# Tuning a nanobody against a YbjN domain-containing protein

The target is a YbjN domain-containing protein: MSRSTSSEAIERGWDEPWYRIRSEGFEASFLPSDGEDLDEVCNVDVFVTMEDGSRWTATVFTVTEVERLMKLWAGTDEALGGRYFWVSDGLIVRDPGIDNMTAVITGLIENGEFSEVFQRVTNH

The starting nanobody, numbered sequentially along its chain: QLQLVESGGGLVQAGGSMRLSCAASGTIANLLVGWHRQAPGKQRELVAKIYGPVTDYDDSVKGRFTISRDNTKNTVYLQMNSLKVEDTAVYYCAALDKSLGEDFYWGQGTQVTVSS

Computed backbone of the complex, before any changes:
């Protein structure tokens, strides 16, 4: 028998197109590209539903993915040809994978930083 | 209510190219817009998305498909090059206002058929 170590995930699974992870105190819903290895996800939209029913959103990138996007934009007019990177709900993590991203969410909640990073969904 | 209308689908030979368009009834500048596809007997899959300047693609289409937008025309495009038989599917445009939640607005779909 194996244990989930994604900060004590209770259950997880597909609710297409979402991959949902329920952890102690929240549920994260990720929107990965289909067929993508969940351990290698590096650019993903996520919603988080807290126990109080509040809902929050971010776009999560790895450092490597940010660099790739900025280089891609060097051939276009996006962000002055990639001279800057800005997304209003952006969160940058070091390592890929939805388990790592879920652990980051847990850490942000435990440190009291979550609401500084994630944006509140306004439709209640 | 936002409405999305896809166009540009049809029959194409393997190795060929096709451009899909998704015309929106309102502004798309602040929306996450994606192209999803569904082959017979398979689940719908997200193959490309655009949110502001950020794009992402399913691995099976990287280097072959390009998603783009024209905010002045409220239109998102999918340029599909080097088409393969495996790309045969109904392609759906979908839009998501992340400030409002997880619910997508869907188009009705356009058929893409790639013959060998």
């Amino acid at each position: 028998m194996s244990r989930s170590t994604s900060s004590e995930a209770i259950e997880r699974g597909w609710d297409e197109p979402w991959y949902r992870i329920r952890s102690e105190g929240f549920e994260a819903s990720f929107l990965p590209s289909d067929g993508e290895d969940l351990d290698e996800v590096c650019n993903v939209d996520v919603f988080v539903t807290m126990e109080d029913g509040s809902r929050w959103t971010a776009t999560v990138f790895t450092v490597t993915e940010v660099e790739r996007l900025m280089k891609l934009w060097a051939g276009t007019d996006e962000a002055l040809g990639g001279r800057y990177f800005w997304v209003s709900d952006g969160l940058i993590v070091r390592d890929p994978g939805i388990d790592n991203m879920t652990a980051v969410i847990t850490g942000l909640i435990e440190n009291g930083e979550f609401s500084e990073v994630f944006q509140r969904v306004t439709n209640h | 209510q936002l409405q999305l209308v896809e166009s540009g689908g049809g029959l194409v030979q393997a190795g060929g190219s096709m451009r899909l368009s998704c015309a929106a009834s309102g502004t798309i500048a602040n929306l996450l817009v994606g192209w999803h596809r569904q082959a017979p007997g398979k689940q719908r899959e997200l193959v490309a998305k655009i949110y502001g300047p950020v794009t992402d693609y399913d691995d099976s289409v990287k280097g072959r498909f390009t998603i783009s937008r024209d905010n002045t025309k409220n239109t998102v495009y999918l340029q599909m090059n080097s088409l393969k038989v495996e790309d045969t599917a109904v392609y759906y445009c979908a839009a998501l206002d992340k400030s409002l939640g997880e619910d997508f607005y869907w188009g009705q779909g356009t058929q893409v058929t790639v013959s060998s």

Every structure and binding outcome here is a computed prediction, with no experimental measurement behind it.

## 1. D56K

Is D56K, in CDR2, expected to increase the binder's affinity for the target?

Result: Yes, an increase is expected, and this design becomes the parent, the base for further substitutions.

The binder's Asp56 hydrogen-bonds to target Ser33 but sits near the negative charges of Glu36 and Glu65. Lysine instead forms a salt bridge with target Glu36 and a hydrogen bond to the backbone of Asn43. Relief of charge repulsion is a likely reason for the gain.

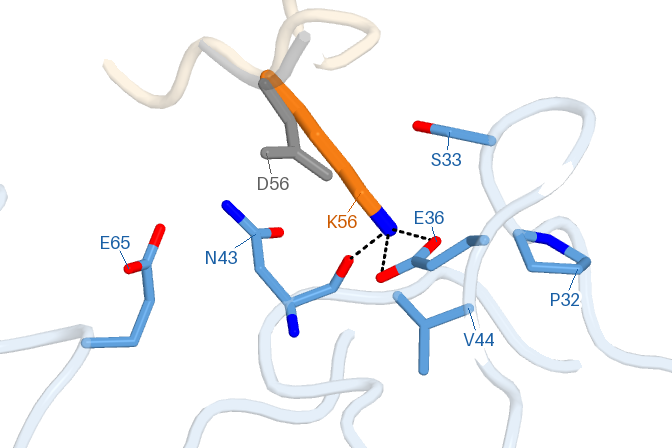
D56K, with the old side chain in gray, the new one in orange and target residues, including Ser33, Glu36, Asn43 and Glu65, in blue. Here and below, any dashes link polar atoms that lie close in one sampled model; the description keeps to bonds found in a majority of the models.

## 2. L96T

Would you expect L96T, in CDR3, to loosen the binder's hold?

Result: Yes, the predicted hold loosens, so Leu96 stays.

Leucine rests against the target's aromatic Trp18 and Phe47. The shorter, more polar threonine makes no lasting contact, and binder Lys49 also loses its hydrogen bond to the backbone of target Leu31. This patch seems to need hydrophobic reach.

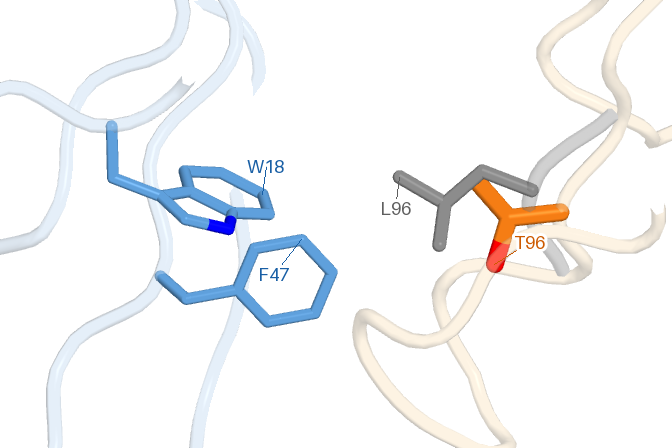
L96T beside target Trp18 and Phe47.

## 3. Y51N

Is Y51N, in CDR2, a gain or a loss for binding?

Result: Seemingly neither; the prediction is a wash, and the parent is unchanged.

The binder's Tyr51 lies against target Val87, whereas asparagine only grazes target Asp45. Since the ring can go at no evident cost, its packing probably contributes little.

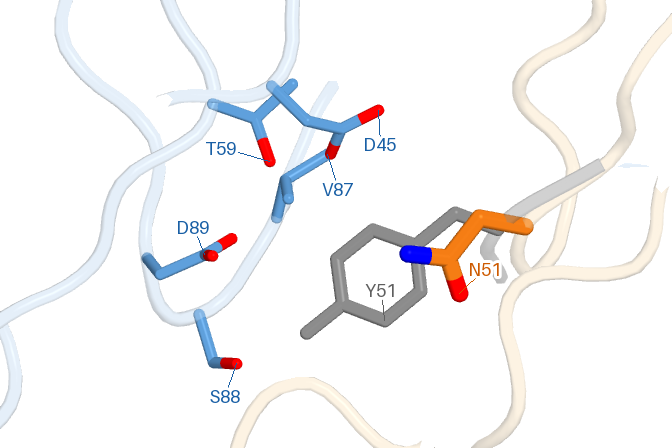
Y51N among target Asp45, Thr59, Val87 and Asp89.

## 4. P53Y and G101W

What is the verdict on P53Y in CDR2 with G101W in CDR3: tighter, looser or the same?

Result: Looser, as modelled. Neither is kept.

Tyr53 retains proline's contacts with target Trp73 and Glu78 and adds Ala79. Trp101 settles against target Phe47, Arg55 and Val121, which glycine hardly reaches. However, binder Leu96 and Glu102 both lose target Trp18, suggesting that the added bulk displaces existing packing.

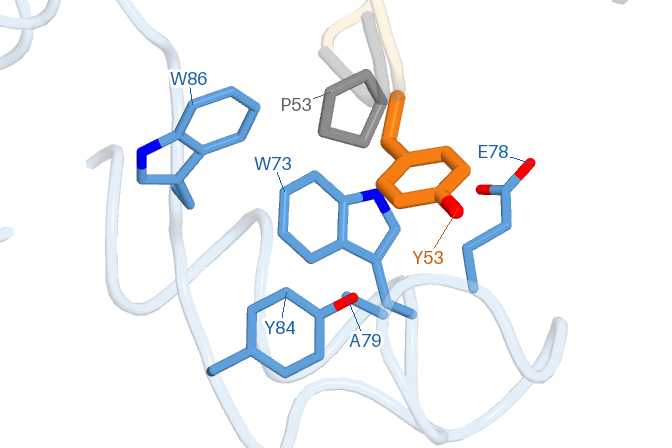
P53Y near target Trp73, Glu78 and Ala79.

## 5. P53A and K56Y

Relative to the parent, does the CDR2 pair P53A and K56Y make a tighter or a looser binder?

Result: Much looser in the prediction, and the parent stands.

Ala53 still touches target Trp73 but no longer Glu78. Tyr56 exchanges the links to target Glu36 and Asn43 for a hydrogen bond to Ser33, and binder Thr55 loses its backbone hydrogen bond to target Asn43. Either substitution could be responsible.

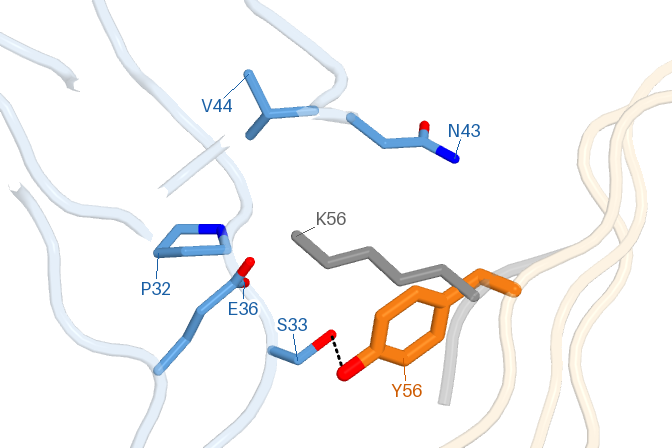
K56Y with target Ser33, Glu36 and Asn43.

## 6. P53V and G101T

Are P53V in CDR2 and G101T in CDR3 expected to increase affinity?

Result: No; a large decrease is expected, and both are dropped.

In the parent, Pro53 sits against target Trp73 and Glu78, while Gly101 skims the surface. The variant cannot be placed reliably on the target, so contacts offer no explanation. Proline and glycine both have unusual backbone preferences, and replacing them may alter the loops' shapes.

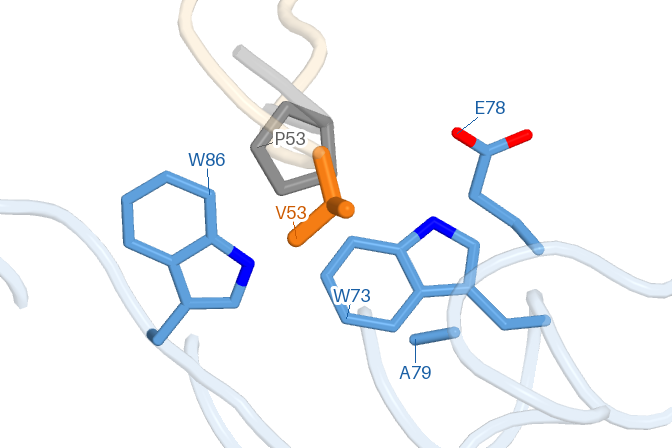
P53V with target Trp73, Glu78, Ala79 and Trp86.

## 7. P53N and E102I

Would you expect P53N in CDR2 with E102I in CDR3 to loosen the hold?

Result: Yes, the modelled hold loosens. The parent remains.

Asn53 preserves proline's contacts and adds a hydrogen bond to target Glu78. Ile102 still lies on target Trp18 and Phe47 and reaches Arg55, but cannot make glutamate's salt bridge with Arg20. That lost charge pair is a plausible cause, though neither substitution is tested alone.

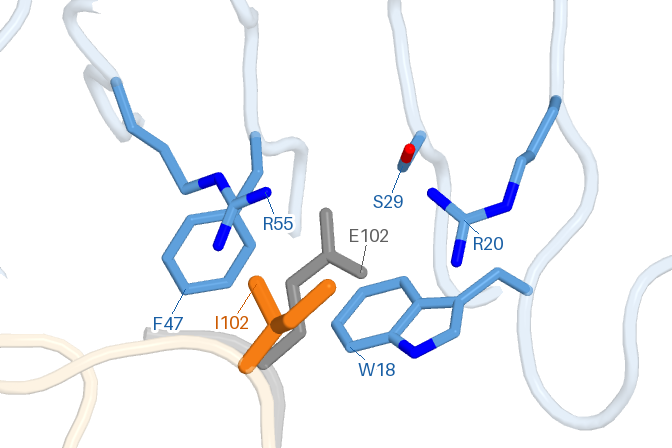
E102I among target Trp18, Arg20, Phe47 and Arg55.

## 8. F104M

Would you call F104M, in CDR3, a gain or a loss?

Result: Apparently neither; computed binding is about the same, and the parent keeps Phe104.

Phenylalanine contacts target Trp18 and Leu31, while methionine contacts Pro17 and Leu31. One hydrophobic side chain seems able to stand in for the other.

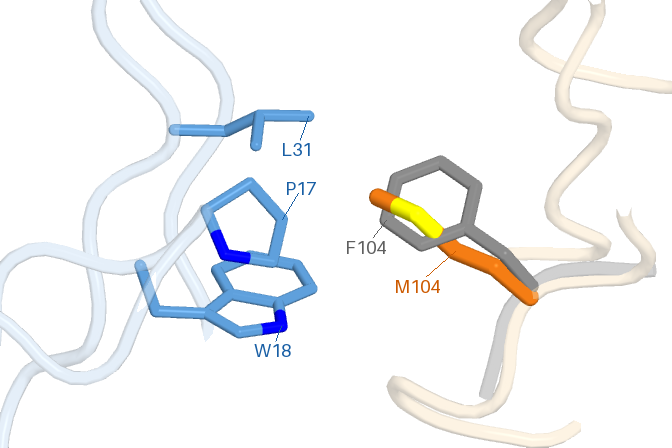
F104M beside target Pro17, Trp18 and Leu31.

## 9. Y51R

Tighter, looser or the same: what is the verdict on Y51R in CDR2?

Result: Tighter, by prediction. This design is the new parent.

Arginine trades tyrosine's packing against target Val87 for a hydrogen bond to Thr59 and a salt bridge with Asp89. Its length and positive charge probably let it use partners that asparagine misses in design 3. The gain comes even though binder Val54 loses touch with target Leu69.

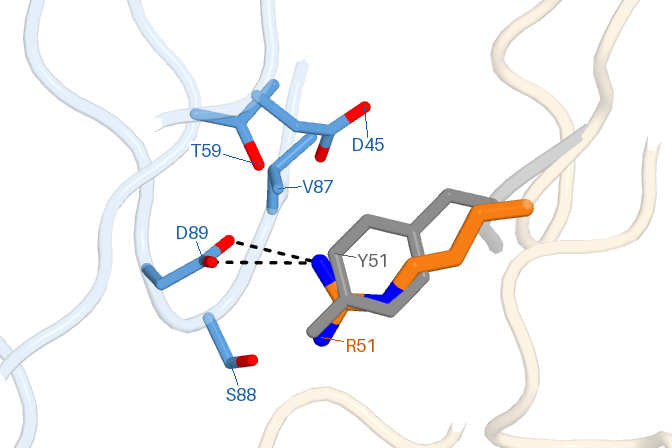
Y51R among target Thr59, Val87 and Asp89.

## 10. F104M

With Arg51 now in the parent, does F104M in CDR3 make a tighter or a looser binder?

Result: Neither; predicted affinity roughly matches the parent's, and the substitution is not adopted.

This time both side chains contact target Pro17, Trp18 and Leu31, supporting the idea that this patch needs no aromatic ring from position 104.

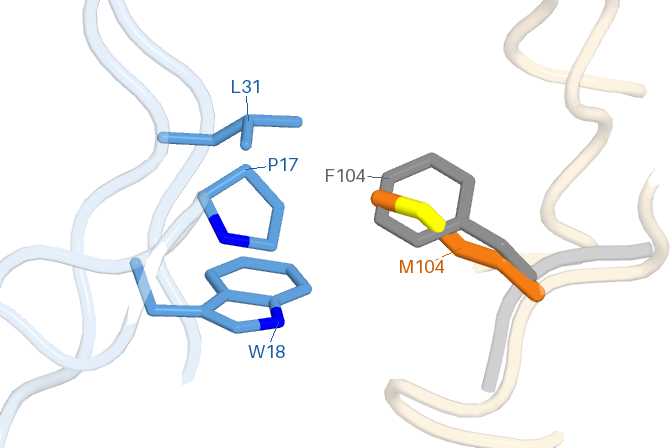
F104M with target Pro17, Trp18 and Leu31.

## 11. L100Q and F104Y

Is the CDR3 pair L100Q and F104Y expected to raise affinity?

Result: No; a large drop is expected, so neither carries forward.

Gln100 hydrogen-bonds to target Thr122 and meets His124, where leucine only brushes Val121 and Thr122. Tyr104, however, loses target Pro17 and Trp18 and scarcely reaches Leu31. Binder Leu46 and Leu96 also lose packing on that patch. Tyrosine's hydroxyl may suit these nonpolar surroundings poorly, but L100Q could share the blame.

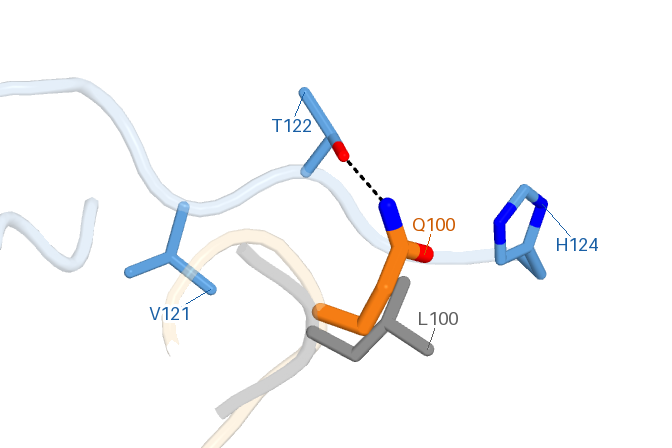
L100Q near target Val121, Thr122 and His124.

## 12. K49M and K98H

Would you expect K49M in CDR2 with K98H in CDR3 to weaken the binder's grip?

Result: Yes, it is predicted to weaken, and both lysines stay.

Each lysine forms a salt bridge with target Asp45, and Lys98 also pairs with target Asp89 and hydrogen-bonds to Thr59 and the Ala58 backbone. Met49 makes only a glancing contact with target Leu31. His98 hydrogen-bonds to target Asp45 and touches Phe47, but the salt bridges are gone. This acidic area likely favors positive charge.

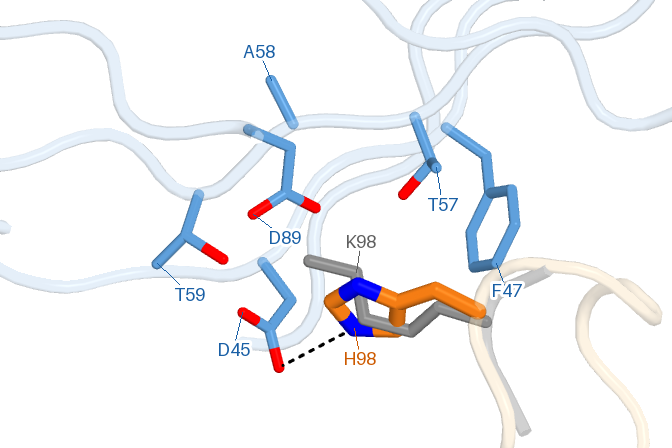
K98H among target Asp45, Phe47, Thr59 and Asp89.

## 13. V54T and S99A

Is V54T in CDR2, together with S99A in CDR3, a gain or a loss?

Result: Seemingly a large loss in computed binding. The parent stands.

Ala99 keeps serine's backbone hydrogen bonds to target Thr122. Thr54 touches target Leu69 and Phe85 as well as valine's partners, Phe61 and Trp73, so the local contacts do not explain the drop. Placing a hydroxyl in this hydrophobic pocket may be costly, though S99A cannot be excluded. Elsewhere, packing against target Leu31 and Trp18 thins.

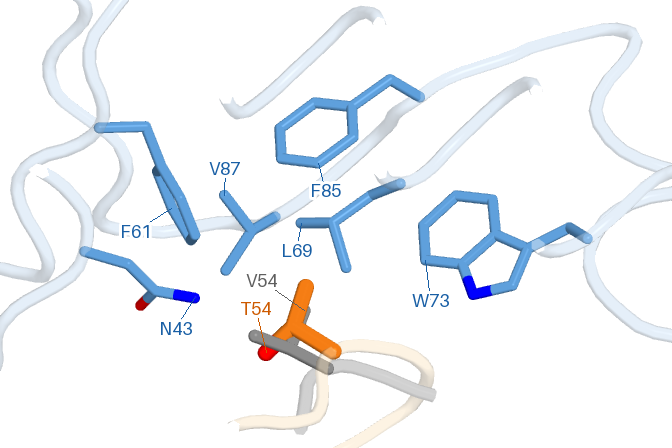
V54T among target Phe61, Leu69, Trp73 and Phe85.

## 14. S99H

What is your verdict on S99H in CDR3: tighter, looser or the same?

Result: Looser in the model, so Ser99 is retained.

Histidine preserves the backbone hydrogen bonds to target Thr122 and adds a hydrogen bond to Gln119, while the binder's framework residue Leu46 loses target Leu31. These contacts leave the cause unclear, but an extra hydrogen bond evidently guarantees no improvement.

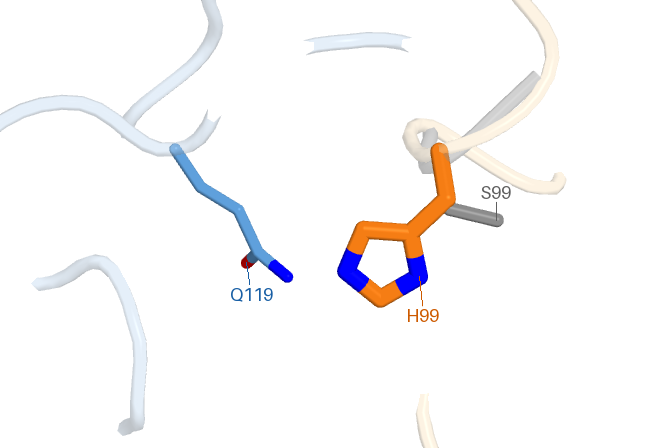
S99H beside target Gln119.

## 15. R51Y and K56Y

Compared with the parent, is the CDR2 variant with R51Y and K56Y tighter or looser?

Result: Far looser, as predicted from its model. It is set aside.

The salt bridges to target Asp89 and Glu36 disappear, with Tyr51 hydrogen-bonding to Asp89 and Tyr56 to Ser33 instead. Other binder residues lose packing against target Asp34, Leu31 and Pro17. Lost charge and added bulk are both possible causes.

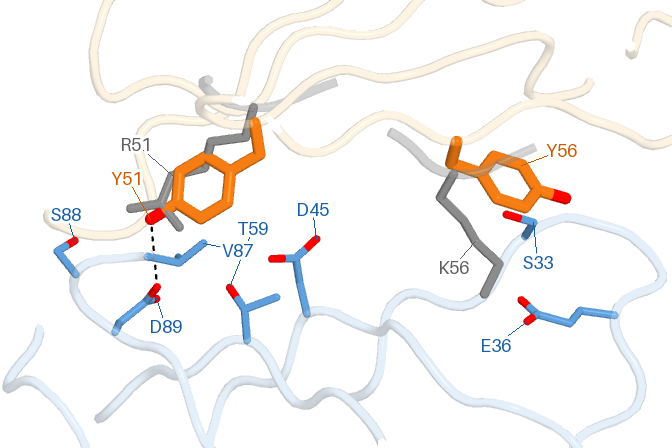
R51Y and K56Y with target Ser33, Glu36, Val87 and Asp89.

## 16. R51Y and K56A

Is R51Y expected to increase affinity when its CDR2 partner is K56A?

Result: No; little change is expected, and the parent keeps Arg51 and Lys56.

The same salt bridges vanish, leaving Tyr51 against target Val87 and Ala56 just within reach of Asn43. New contacts may compensate, including a backbone hydrogen bond between binder Leu46 and target Asp34.

Only position 56 differs from design 15, which implicates tyrosine there. These salt bridges appear dispensable, so design 1 may owe much of its gain to removing aspartate.

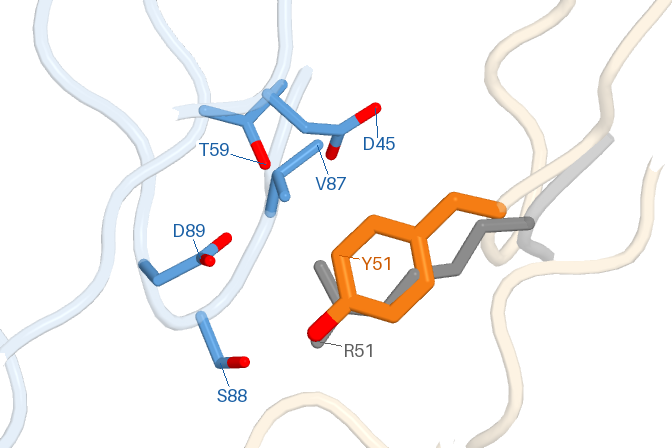
R51Y near target Thr59, Val87 and Asp89.

## 17. V54I and F104M

Would you expect V54I in CDR2 with F104M in CDR3 to loosen the hold?

Result: No, the predicted hold tightens, and both enter the parent.

Ile54 extends valine's contacts with target Phe61 and Trp73 to Leu69 and Phe85, while Met104 keeps phenylalanine's partners. Binder Asp58 gains hydrogen bonds to target Ser33 and Gly35, and binder Lys56 loses its bond to the Asn43 backbone.

F104M alone is neutral in design 10, so V54I probably drives the gain. Threonine reaches the same pocket residues in design 13, suggesting that nonpolar filling matters more than contact alone.

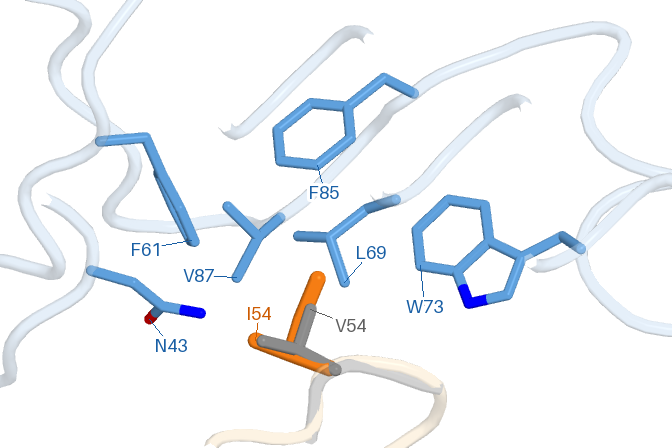
V54I among target Phe61, Leu69, Trp73 and Phe85.

## 18. A29I

In your view, is A29I in CDR1 a gain or a loss?

Result: Seemingly a wash for predicted binding, and Ala29 stays.

Neither side chain makes a persistent contact with the target, so the extra hydrophobic surface presumably has nothing to engage.

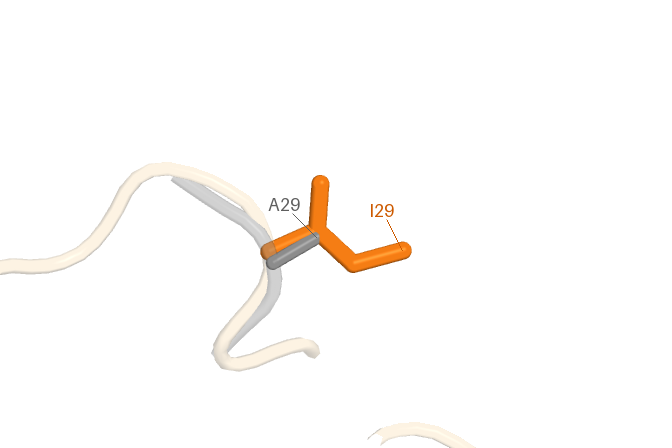
A29I, with no target residue close enough to be drawn.

## 19. E102Y

Does E102Y in CDR3 give tighter, looser or the same binding?

Result: Much looser, according to the prediction. Glu102 is kept.

Tyrosine maintains packing against target Trp18 and Phe47 but forfeits the salt bridge with Arg20. Binder Leu46 and Met104 also lose target Leu31 and Trp18, respectively. Together with design 7, this suggests that packing cannot replace the negative charge at position 102.

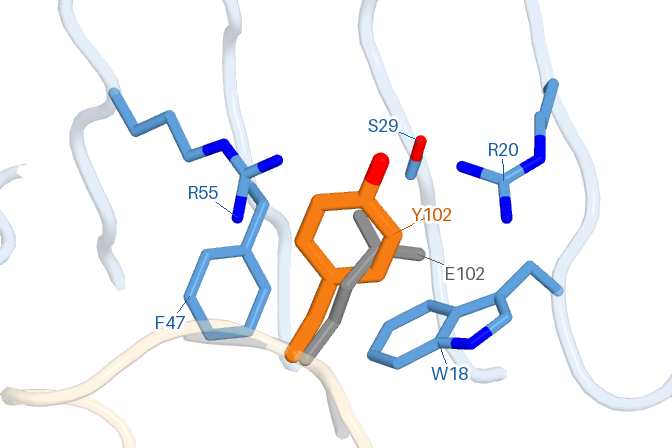
E102Y among target Trp18, Arg20 and Phe47.

## What this target wants from a binder

Design 17 is the best overall. It carries Y51R, V54I, D56K and F104M, has a confidently modelled interface, and is predicted to bind far better than the start.

Its sequence: QLQLVESGGGLVQAGGSMRLSCAASGTIANLLVGWHRQAPGKQRELVAKIRGPITKYDDSVKGRFTISRDNTKNTVYLQMNSLKVEDTAVYYCAALDKSLGEDMYWGQGTQVTVSS

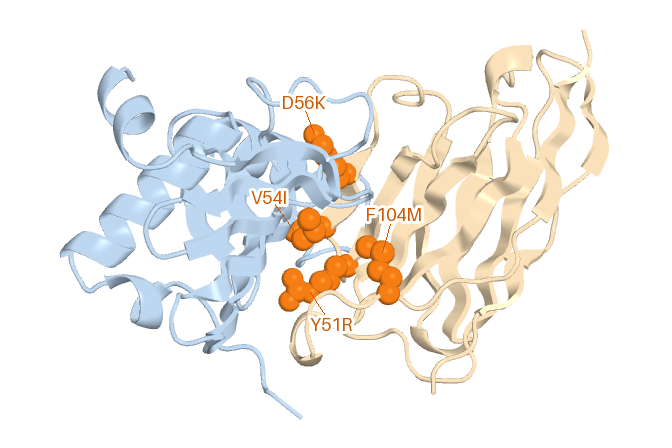
The final complex, with the target in pale blue, the binder in pale orange and the side chains of Y51R, V54I, D56K and F104M as orange spheres.

The predictions favor long, positive side chains facing the target's Asp45 and Asp89, supplied by binder Lys49, Arg51 and Lys98. At binder position 56, near target Glu36, lysine is favored over aspartate, although the combination of Ala56 and Tyr51 is tolerated. The charge preference reverses at target Arg20, which pairs with binder Glu102.

They also favor nonpolar side chains on the hydrophobic patches: binder Ile54 in the pocket of target Phe61, Leu69, Trp73 and Phe85; binder Leu96 on target Trp18 and Phe47; and methionine or phenylalanine at 104 against target Pro17, Trp18 and Leu31. Binder Pro53 and Ser99 are best left alone, though Pro53 is only ever changed alongside another residue.

The models argue against aspartate or tyrosine at binder position 56, threonine at 96, histidine at 99 and loss of the charge at 102. Hydroxyl groups at 54 and 104 and larger residues at 101 are also suspect, on the weaker evidence of paired substitutions. Above all, the predictions favor new contacts that leave the packing around target Trp18 and Leu31 intact.